Interviewer: The starting design is an antibody Fv against a helix-turn-helix protein from Flavobacteriaceae.

The target is: MKTDSIILLKLIGRRIKELREQKNLSQLQLANEVDLSKTHLGRIERAESNVTVESLTRIANYFEVRITYFFESEE

The starting Fv is: VH: EVQLVESGGGLIQPGGSLRLSCAASGLILEENDMSWVRQAPGKGLEWVSVLIDSERTKYAGSVKGRFTISRDNSKNTLYLQMNSLRAEDTAVYYCARQRYYGYMDVWGQGTTVTVSS VL: DIQMTQSPSSLSASVGDRVTITCRASQSIMKWLNWYQQKPGKAPKLLIYAASKLRSGVPSRFSGSGSGTDFTLTISSLQPEDFATYYCQQGIITKPLTFGPGTKVDIK

Modelled complex:
Amino acid sequence: MKTDSIILLKLIGRRIKELREQKNLSQLQLANEVDLSKTHLGRIERAESNVTVESLTRIANYFEVRITYFFESEE
Amino acid sequence: EVQLVESGGGLIQPGGSLRLSCAASGLILEENDMSWVRQAPGKGLEWVSVLIDSERTKYAGSVKGRFTISRDNSKNTLYLQMNSLRAEDTAVYYCARQRYYGYMDVWGQGTTVTVSS
Amino acid sequence: DIQMTQSPSSLSASVGDRVTITCRASQSIMKWLNWYQQKPGKAPKLLIYAASKLRSGVPSRFSGSGSGTDFTLTISSLQPEDFATYYCQQGIITKPLTFGPGTKVDIK
């Protein structure tokens, strides 16, 4: 994954932020629920670091959404 | 082309049970979030339930504990098991594909459930 | 649950008129607002999602705007085929979804 990875990381980060905002959670509150540090979650949301499938799985399970929602383009 | 076809509606007495079916073609139910939405006669739309995967479901408060959404992947068919039916459950029941922004872009034509003595 | 209201409950308008329908949420739903058209005896049809995104194949005379709690559906030049009931629906997928009560548009 070369130039396309940053586009995907930006989509993932935006979707995590959108879901977090739906539940009125701070980054710290979500990080605690999904066993990440606040700093790491913040970087994921801003597409400043990579994210593992394991971390995405924990986030998807917390929000009770399909993990594929982090990858789907808008219509 | 994507089609959703509901069936299984009918007339039932209060306290009865009924199972609705939604047969899908042109999409794979296992890969999509699927919802039931109902509309009482002369009334607006009411979201009922969503199936996200085989174990995760969400229900409107008015039906929680009485209705169960499920899927048979081999038949590509969604179900709504309705128990302890009440007069206020009388409605046209639609199945629909639910997307990320919570919108429903594909709808069936509906099946009518009438709960009456 | 997030309660949705719509205004007006009904209206009559002439072909060519600009029609505006409003929708209000009981709490912020950011941009997670969808609009549907429903004709008698038919299933609802998605028009607009995420407040302002027009579904493919929907005529450009339909547009949506708003964020937070207040949203608007606009039909810029009403056509005979546009008489229908219009529903807004909040799409907060982490909570139970809810629809507005509908706005009936009659052609005068």

How does it sit?

Designer: The heavy chain, HC, meets target R66 through backbone hydrogen bonds and a salt bridge from HC D33, while its third binding loop reaches target R15, E18, L19, Y69 and E74. The light chain, LC, gathers around target Q22 on a helix and also touches the acidic tail at E74 and E75. Numbering is sequential along each chain. The structures are computed rather than measured, so every effect on binding is a prediction.

Interviewer: The best design so far serves as the template for each round. What does Y to L at HC position 100 do?

Designer: It is predicted to be helpful, and L100 enters the template. The tyrosine packs against target R15, L19 and Y69 and hydrogen-bonds to E18, whereas leucine lies against Y69, E72 and E74. HC R99 gains a salt bridge to target E72, and HC Y103 a bond to the E74 backbone. Although HC D33 loses its bond to target Y69, the smaller side chain may let the loop settle against the tail.

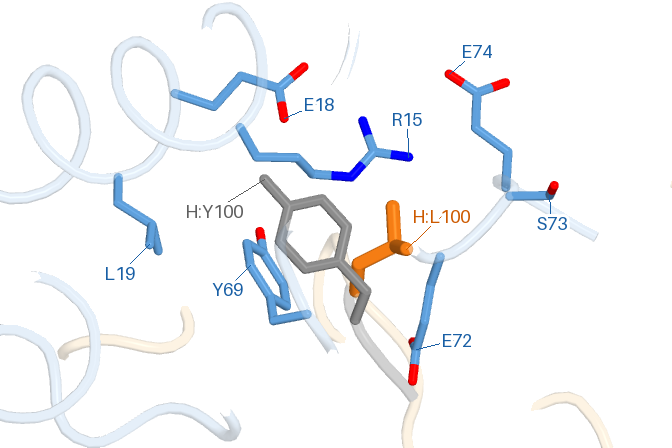
Y to L at HC position 100 near target E18, Y69, E72 and E74, with the old side chain gray, the new one orange and target residues blue. The close-ups each come from a single predicted structure, whose polar contacts are dashed; the discussion ignores those that don't recur across predictions.

Interviewer: And next door, Y to R at HC position 101?

Designer: The calculation disfavors it. Tyrosine packs on target E74 and hydrogen-bonds to it. Arginine forms salt bridges with E18 and E74, but also comes close to the positive R15, and several of the loop's other tail contacts disappear. Repulsion and those losses probably outweigh the new bridges.

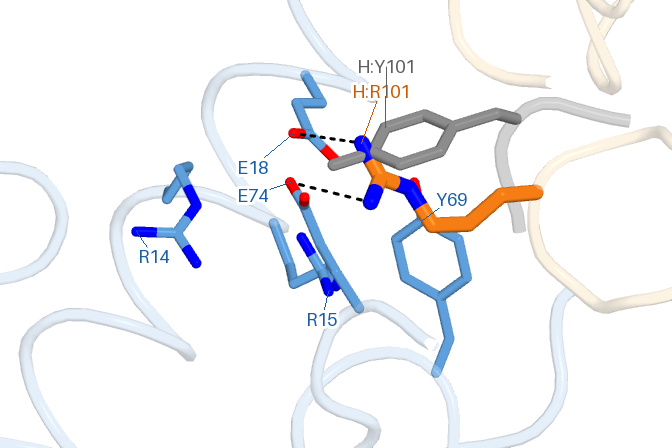
Y to R at HC position 101, with target R15, E18 and E74.

Interviewer: What about N to E at HC position 32?

Designer: Predicted affinity falls. Either residue makes a backbone hydrogen bond to target R66, and the added negative charge finds no salt bridge. HC E31 gains a backbone bond to R66 while HC R56 loses one to target V65, an exchange that leaves the decline largely unexplained.

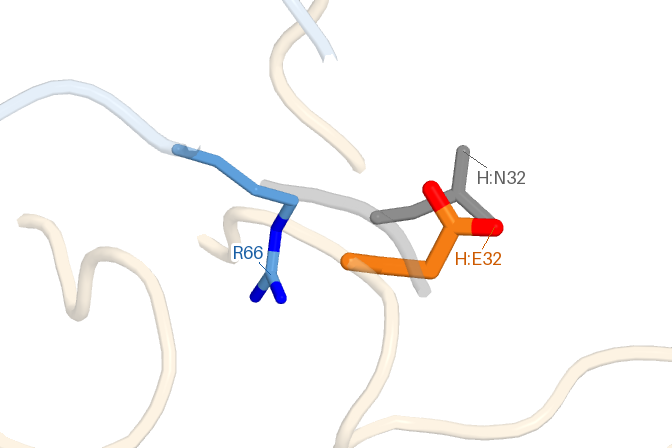
N to E at HC position 32, beside target R66.

Interviewer: Suppose a charge is reversed, with D to R at HC position 33?

Designer: That is predicted to be harmless, with no real gain, so the template keeps aspartate. A salt bridge to target R66 gives way to one with E72, and HC R99 loses its own bridge to E72. The new arginine seems merely to take over a partner already in use.

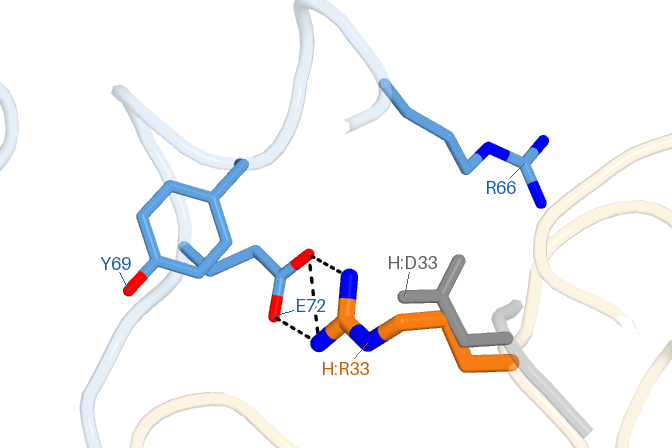
D to R at HC position 33, with target R66, Y69 and E72.

Interviewer: How does M to K at LC position 30 fare?

Designer: The modelled interface improves greatly, and K30 joins the template. Methionine only packs against target E21 and Q22. Lysine still packs on E21 and adds hydrogen bonds to its backbone and to target N24. A long side chain with a charged tip appears to suit this polar helix end, even though HC R99 loses its bridge to target E72.

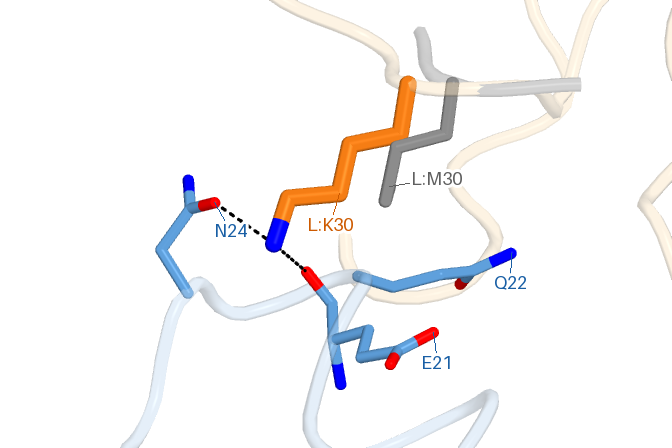
M to K at LC position 30, with target E21, Q22 and N24.

Interviewer: What happens with R to G at HC position 56?

Designer: It is far inferior by the score. Arginine in this second HC loop hydrogen-bonds to target N61 and packs on E64, while glycine holds no lasting contact. Extra backbone flexibility could add to the cost.

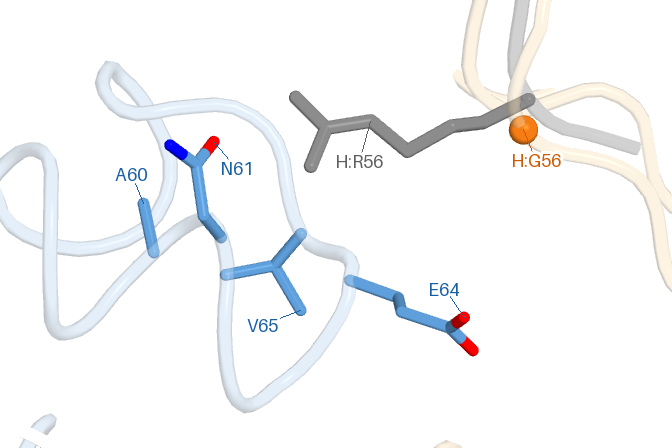
R to G at HC position 56, with target N61, E64 and V65.

Interviewer: Take Y to W at HC position 101. What is the result?

Designer: The mutation is predicted to be harmful. In the current template, tyrosine packs on and hydrogen-bonds to both target E18 and E74. Tryptophan keeps the packing but loses the bond to E74, and LC K30 loses its bond to target N24. Considering arginine too, a ring with a hydroxyl seems the better fit between these glutamates.

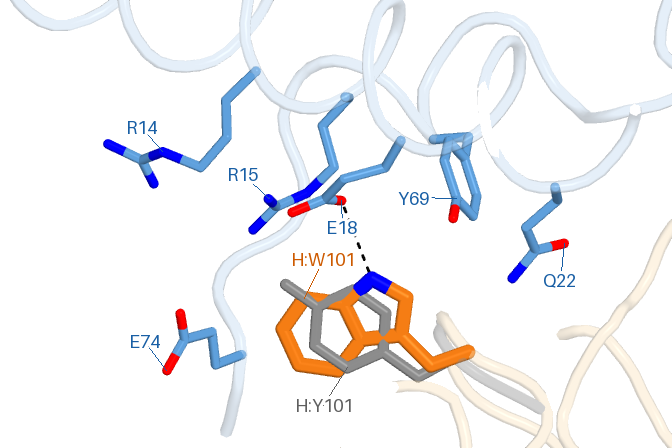
Y to W at HC position 101, with target R15, E18 and E74.

Interviewer: And I to T at LC position 92?

Designer: Predicted affinity falls sharply. Both side chains rest against target Q22, but the backbone bond from LC G91 to Q22 disappears as one from LC T94 appears. The bond between LC K30 and target N24 also goes. The smaller, polar threonine may support this third LC loop less well.

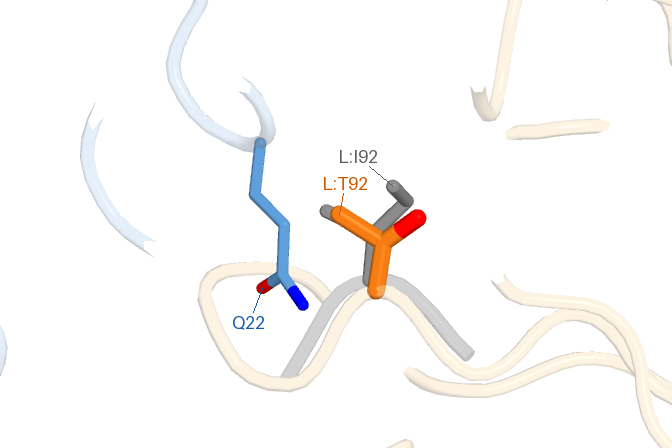
I to T at LC position 92, against target Q22.

Interviewer: What does S to P at LC position 56 bring?

Designer: The modelled interface deteriorates badly. Serine makes a backbone hydrogen bond to target E75, whereas proline only packs there. Proline has no amide hydrogen and restricts the backbone, and either could account for the lost bond. Packing of LC Y49 on target E74 and HC Y101 on target E18 is lost too.

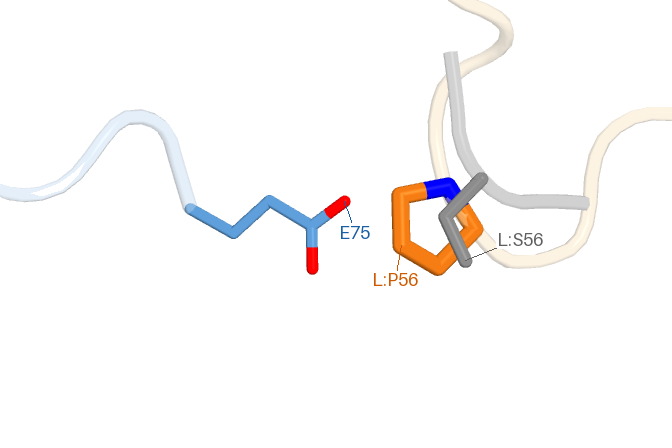
S to P at LC position 56, beside target E75.

Interviewer: In the same loop, how about K to G at LC position 53?

Designer: It is disfavored by the calculation. Lysine packs along target E74 and forms a salt bridge with it, and glycine does neither. HC R99 regains its bridge to target E72, apparently without making up the difference.

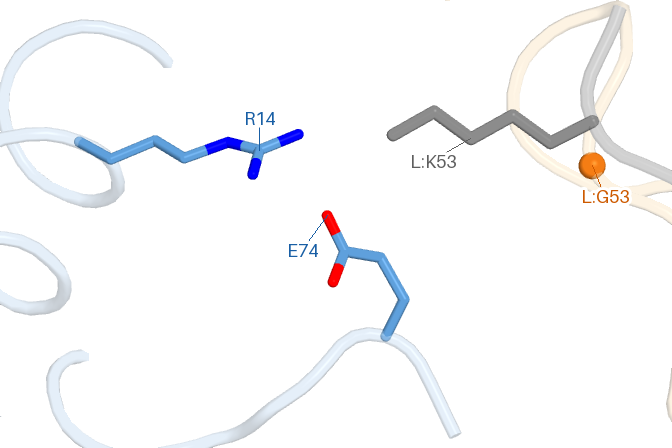
K to G at LC position 53, with target R14 and E74.

Interviewer: What if a glycine is replaced, with G to V at LC position 91?

Designer: That is predicted to be very harmful. Glycine makes a backbone hydrogen bond to target Q22. With valine, the complex has no reliably predicted arrangement, so its contacts cannot be read. A branched side chain might crowd the loop or strain its backbone.

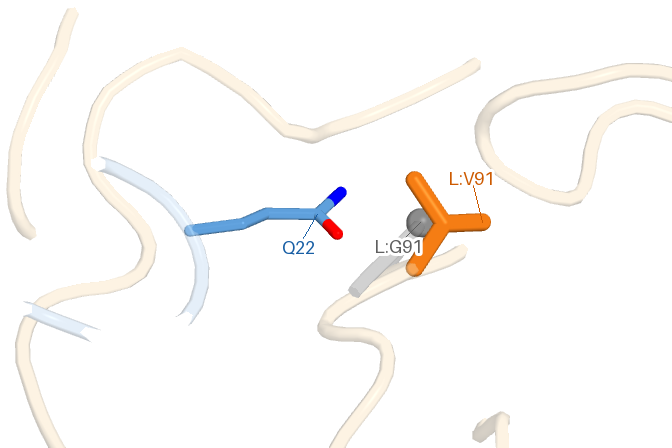
G to V at LC position 91, near target Q22.

Interviewer: How does K to G at HC position 58 come out?

Designer: Far inferior by the score. Lysine only grazes target F63 and E64, and glycine makes no persistent contact. However, HC I52 also loses its packing on target V65, HC R56 its bond to target N61, and LC K30 its bond to target N24. The lysine may matter mainly by supporting its own loop.

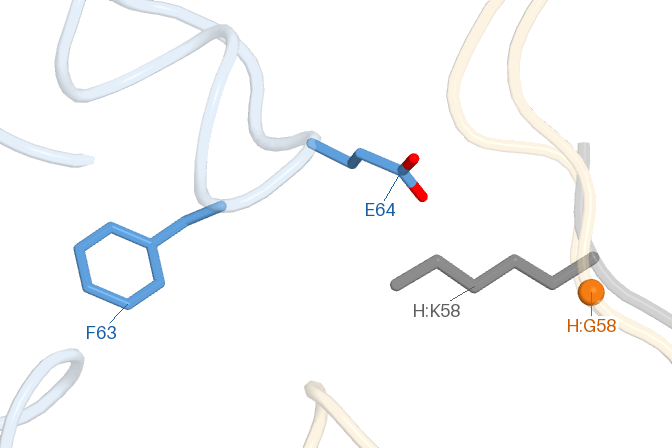
K to G at HC position 58, with target F63 and E64.

Interviewer: Back at HC position 56, what about R to S?

Designer: Predicted affinity falls. Serine just brushes target E64 and lacks arginine's bond to N61, and LC K30 again loses its bond to target N24. The penalty is milder than with glycine, but both results suggest this position needs reach.

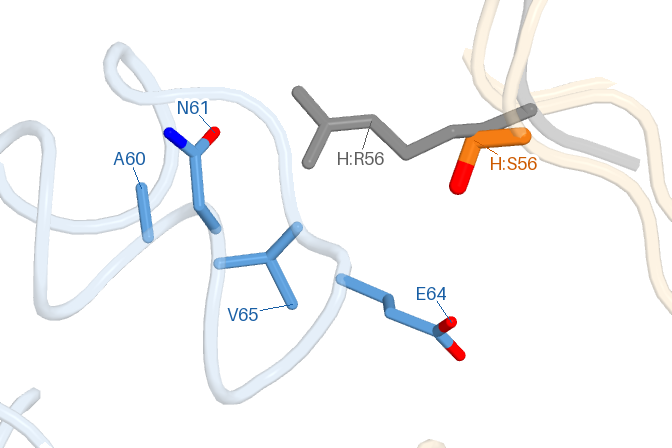
R to S at HC position 56, with target N61, E64 and V65.

Interviewer: And I to F at LC position 92?

Designer: The calculation disfavors it, though less than threonine. The ring packs on target Q22, as isoleucine does. LC T94 gains bonds to Q22, but LC G91, K30 and Y49 lose theirs to target Q22, N24 and E75, respectively. Both replacements disturb the G91 bond, so shape probably matters as well as hydrophobicity.

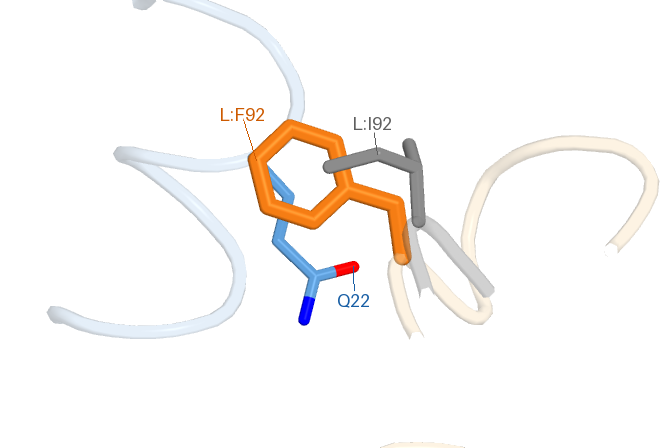
I to F at LC position 92, against target Q22.

Interviewer: What follows from R to G at HC position 99?

Designer: The modelled interface deteriorates severely. Arginine hydrogen-bonds to the backbone of target S73, and glycine has no stable contact. HC Y103 shifts from target E74 to E75, while LC Y49 loses its bond to E75 and LC K53 its packing on E74. The arginine seems to help position the tail for both chains.

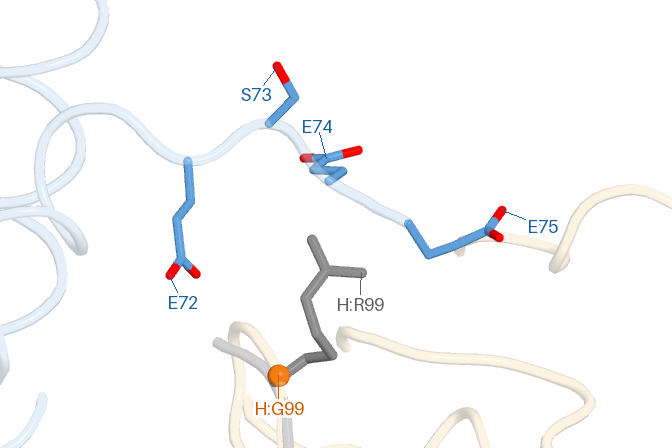
R to G at HC position 99, with target E72, S73, E74 and E75.

Interviewer: What about T to F at LC position 94?

Designer: It is superior by the score, and F94 goes into the template. Threonine packs only on target K23, while phenylalanine spans L19, Q22, K23 and F63. Covering that partly hydrophobic patch plausibly drives the gain. HC R99 recovers its bridge to target E72 and HC Y101 gains a bond to target R15, although a few contacts go, including the bond from HC R56 to target N61.

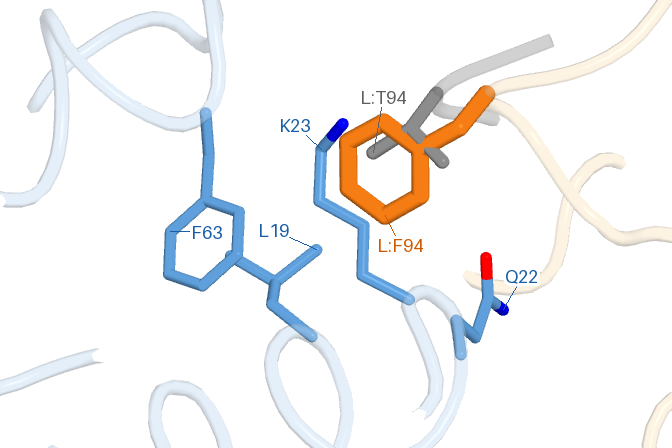
T to F at LC position 94, with target L19, Q22, K23 and F63.

Interviewer: And from there, F to L at LC position 94?

Designer: That is predicted to be harmful. Leucine retains target Q22, K23 and F63 but misses L19. LC I93 picks up packing on target L19 and Y69, yet the broader ring still seems to fill the patch better.

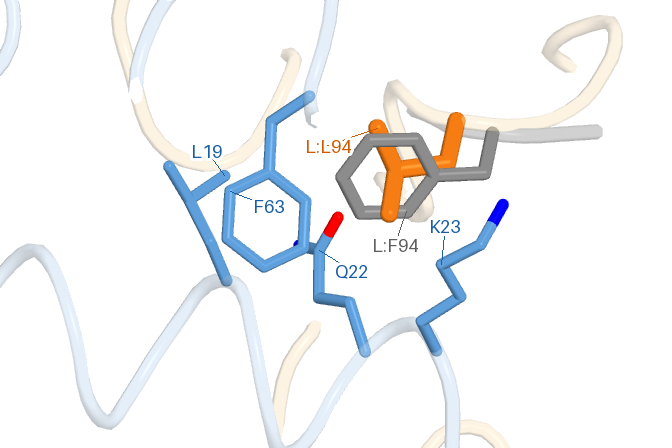
F to L at LC position 94, with target L19, Q22, K23 and F63.

Interviewer: Which design comes out best overall?

Designer: The one carrying HC L100, LC K30 and LC F94. Its predicted affinity is far above that of the start, and its interface is modelled with confidence.

Its sequence is: VH: EVQLVESGGGLIQPGGSLRLSCAASGLILEENDMSWVRQAPGKGLEWVSVLIDSERTKYAGSVKGRFTISRDNSKNTLYLQMNSLRAEDTAVYYCARQRLYGYMDVWGQGTTVTVSS VL: DIQMTQSPSSLSASVGDRVTITCRASQSIKKWLNWYQQKPGKAPKLLIYAASKLRSGVPSRFSGSGSGTDFTLTISSLQPEDFATYYCQQGIIFKPLTFGPGTKVDIK

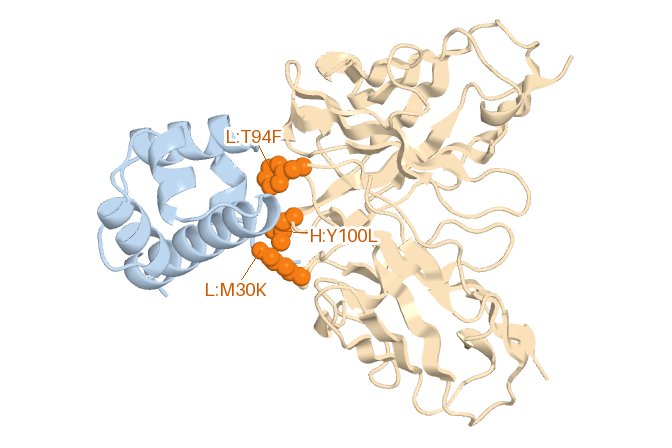
The whole final complex, with the target pale blue, the binder pale orange and the side chains that differ from the start as orange spheres.

Interviewer: So what does this target want from a binder?

Designer: Along the target helix bearing Q22, the predictions favor lysine at LC 30 to reach E21 and N24, glycine at LC 91 and isoleucine at LC 92 beside Q22, and an aromatic ring at LC 94 over L19, K23 and F63.

Around the target's acidic tail, they favor positive side chains at HC 99 and LC 53, a compact leucine at HC 100, tyrosine at HC 101 linking E18 and E74, and serine at LC 56 with its backbone free to bond. Near target E64, they favor keeping the long HC R56 and K58. Target R66 is held largely by backbone bonds, and HC 33 tolerates either charge tried.

The predictions argue against trimming those long, positive side chains, putting arginine close to target R15, and placing proline at LC 56 or valine at LC 91. A mutation that keeps or adds contacts can still be disfavored when its neighbors lose theirs.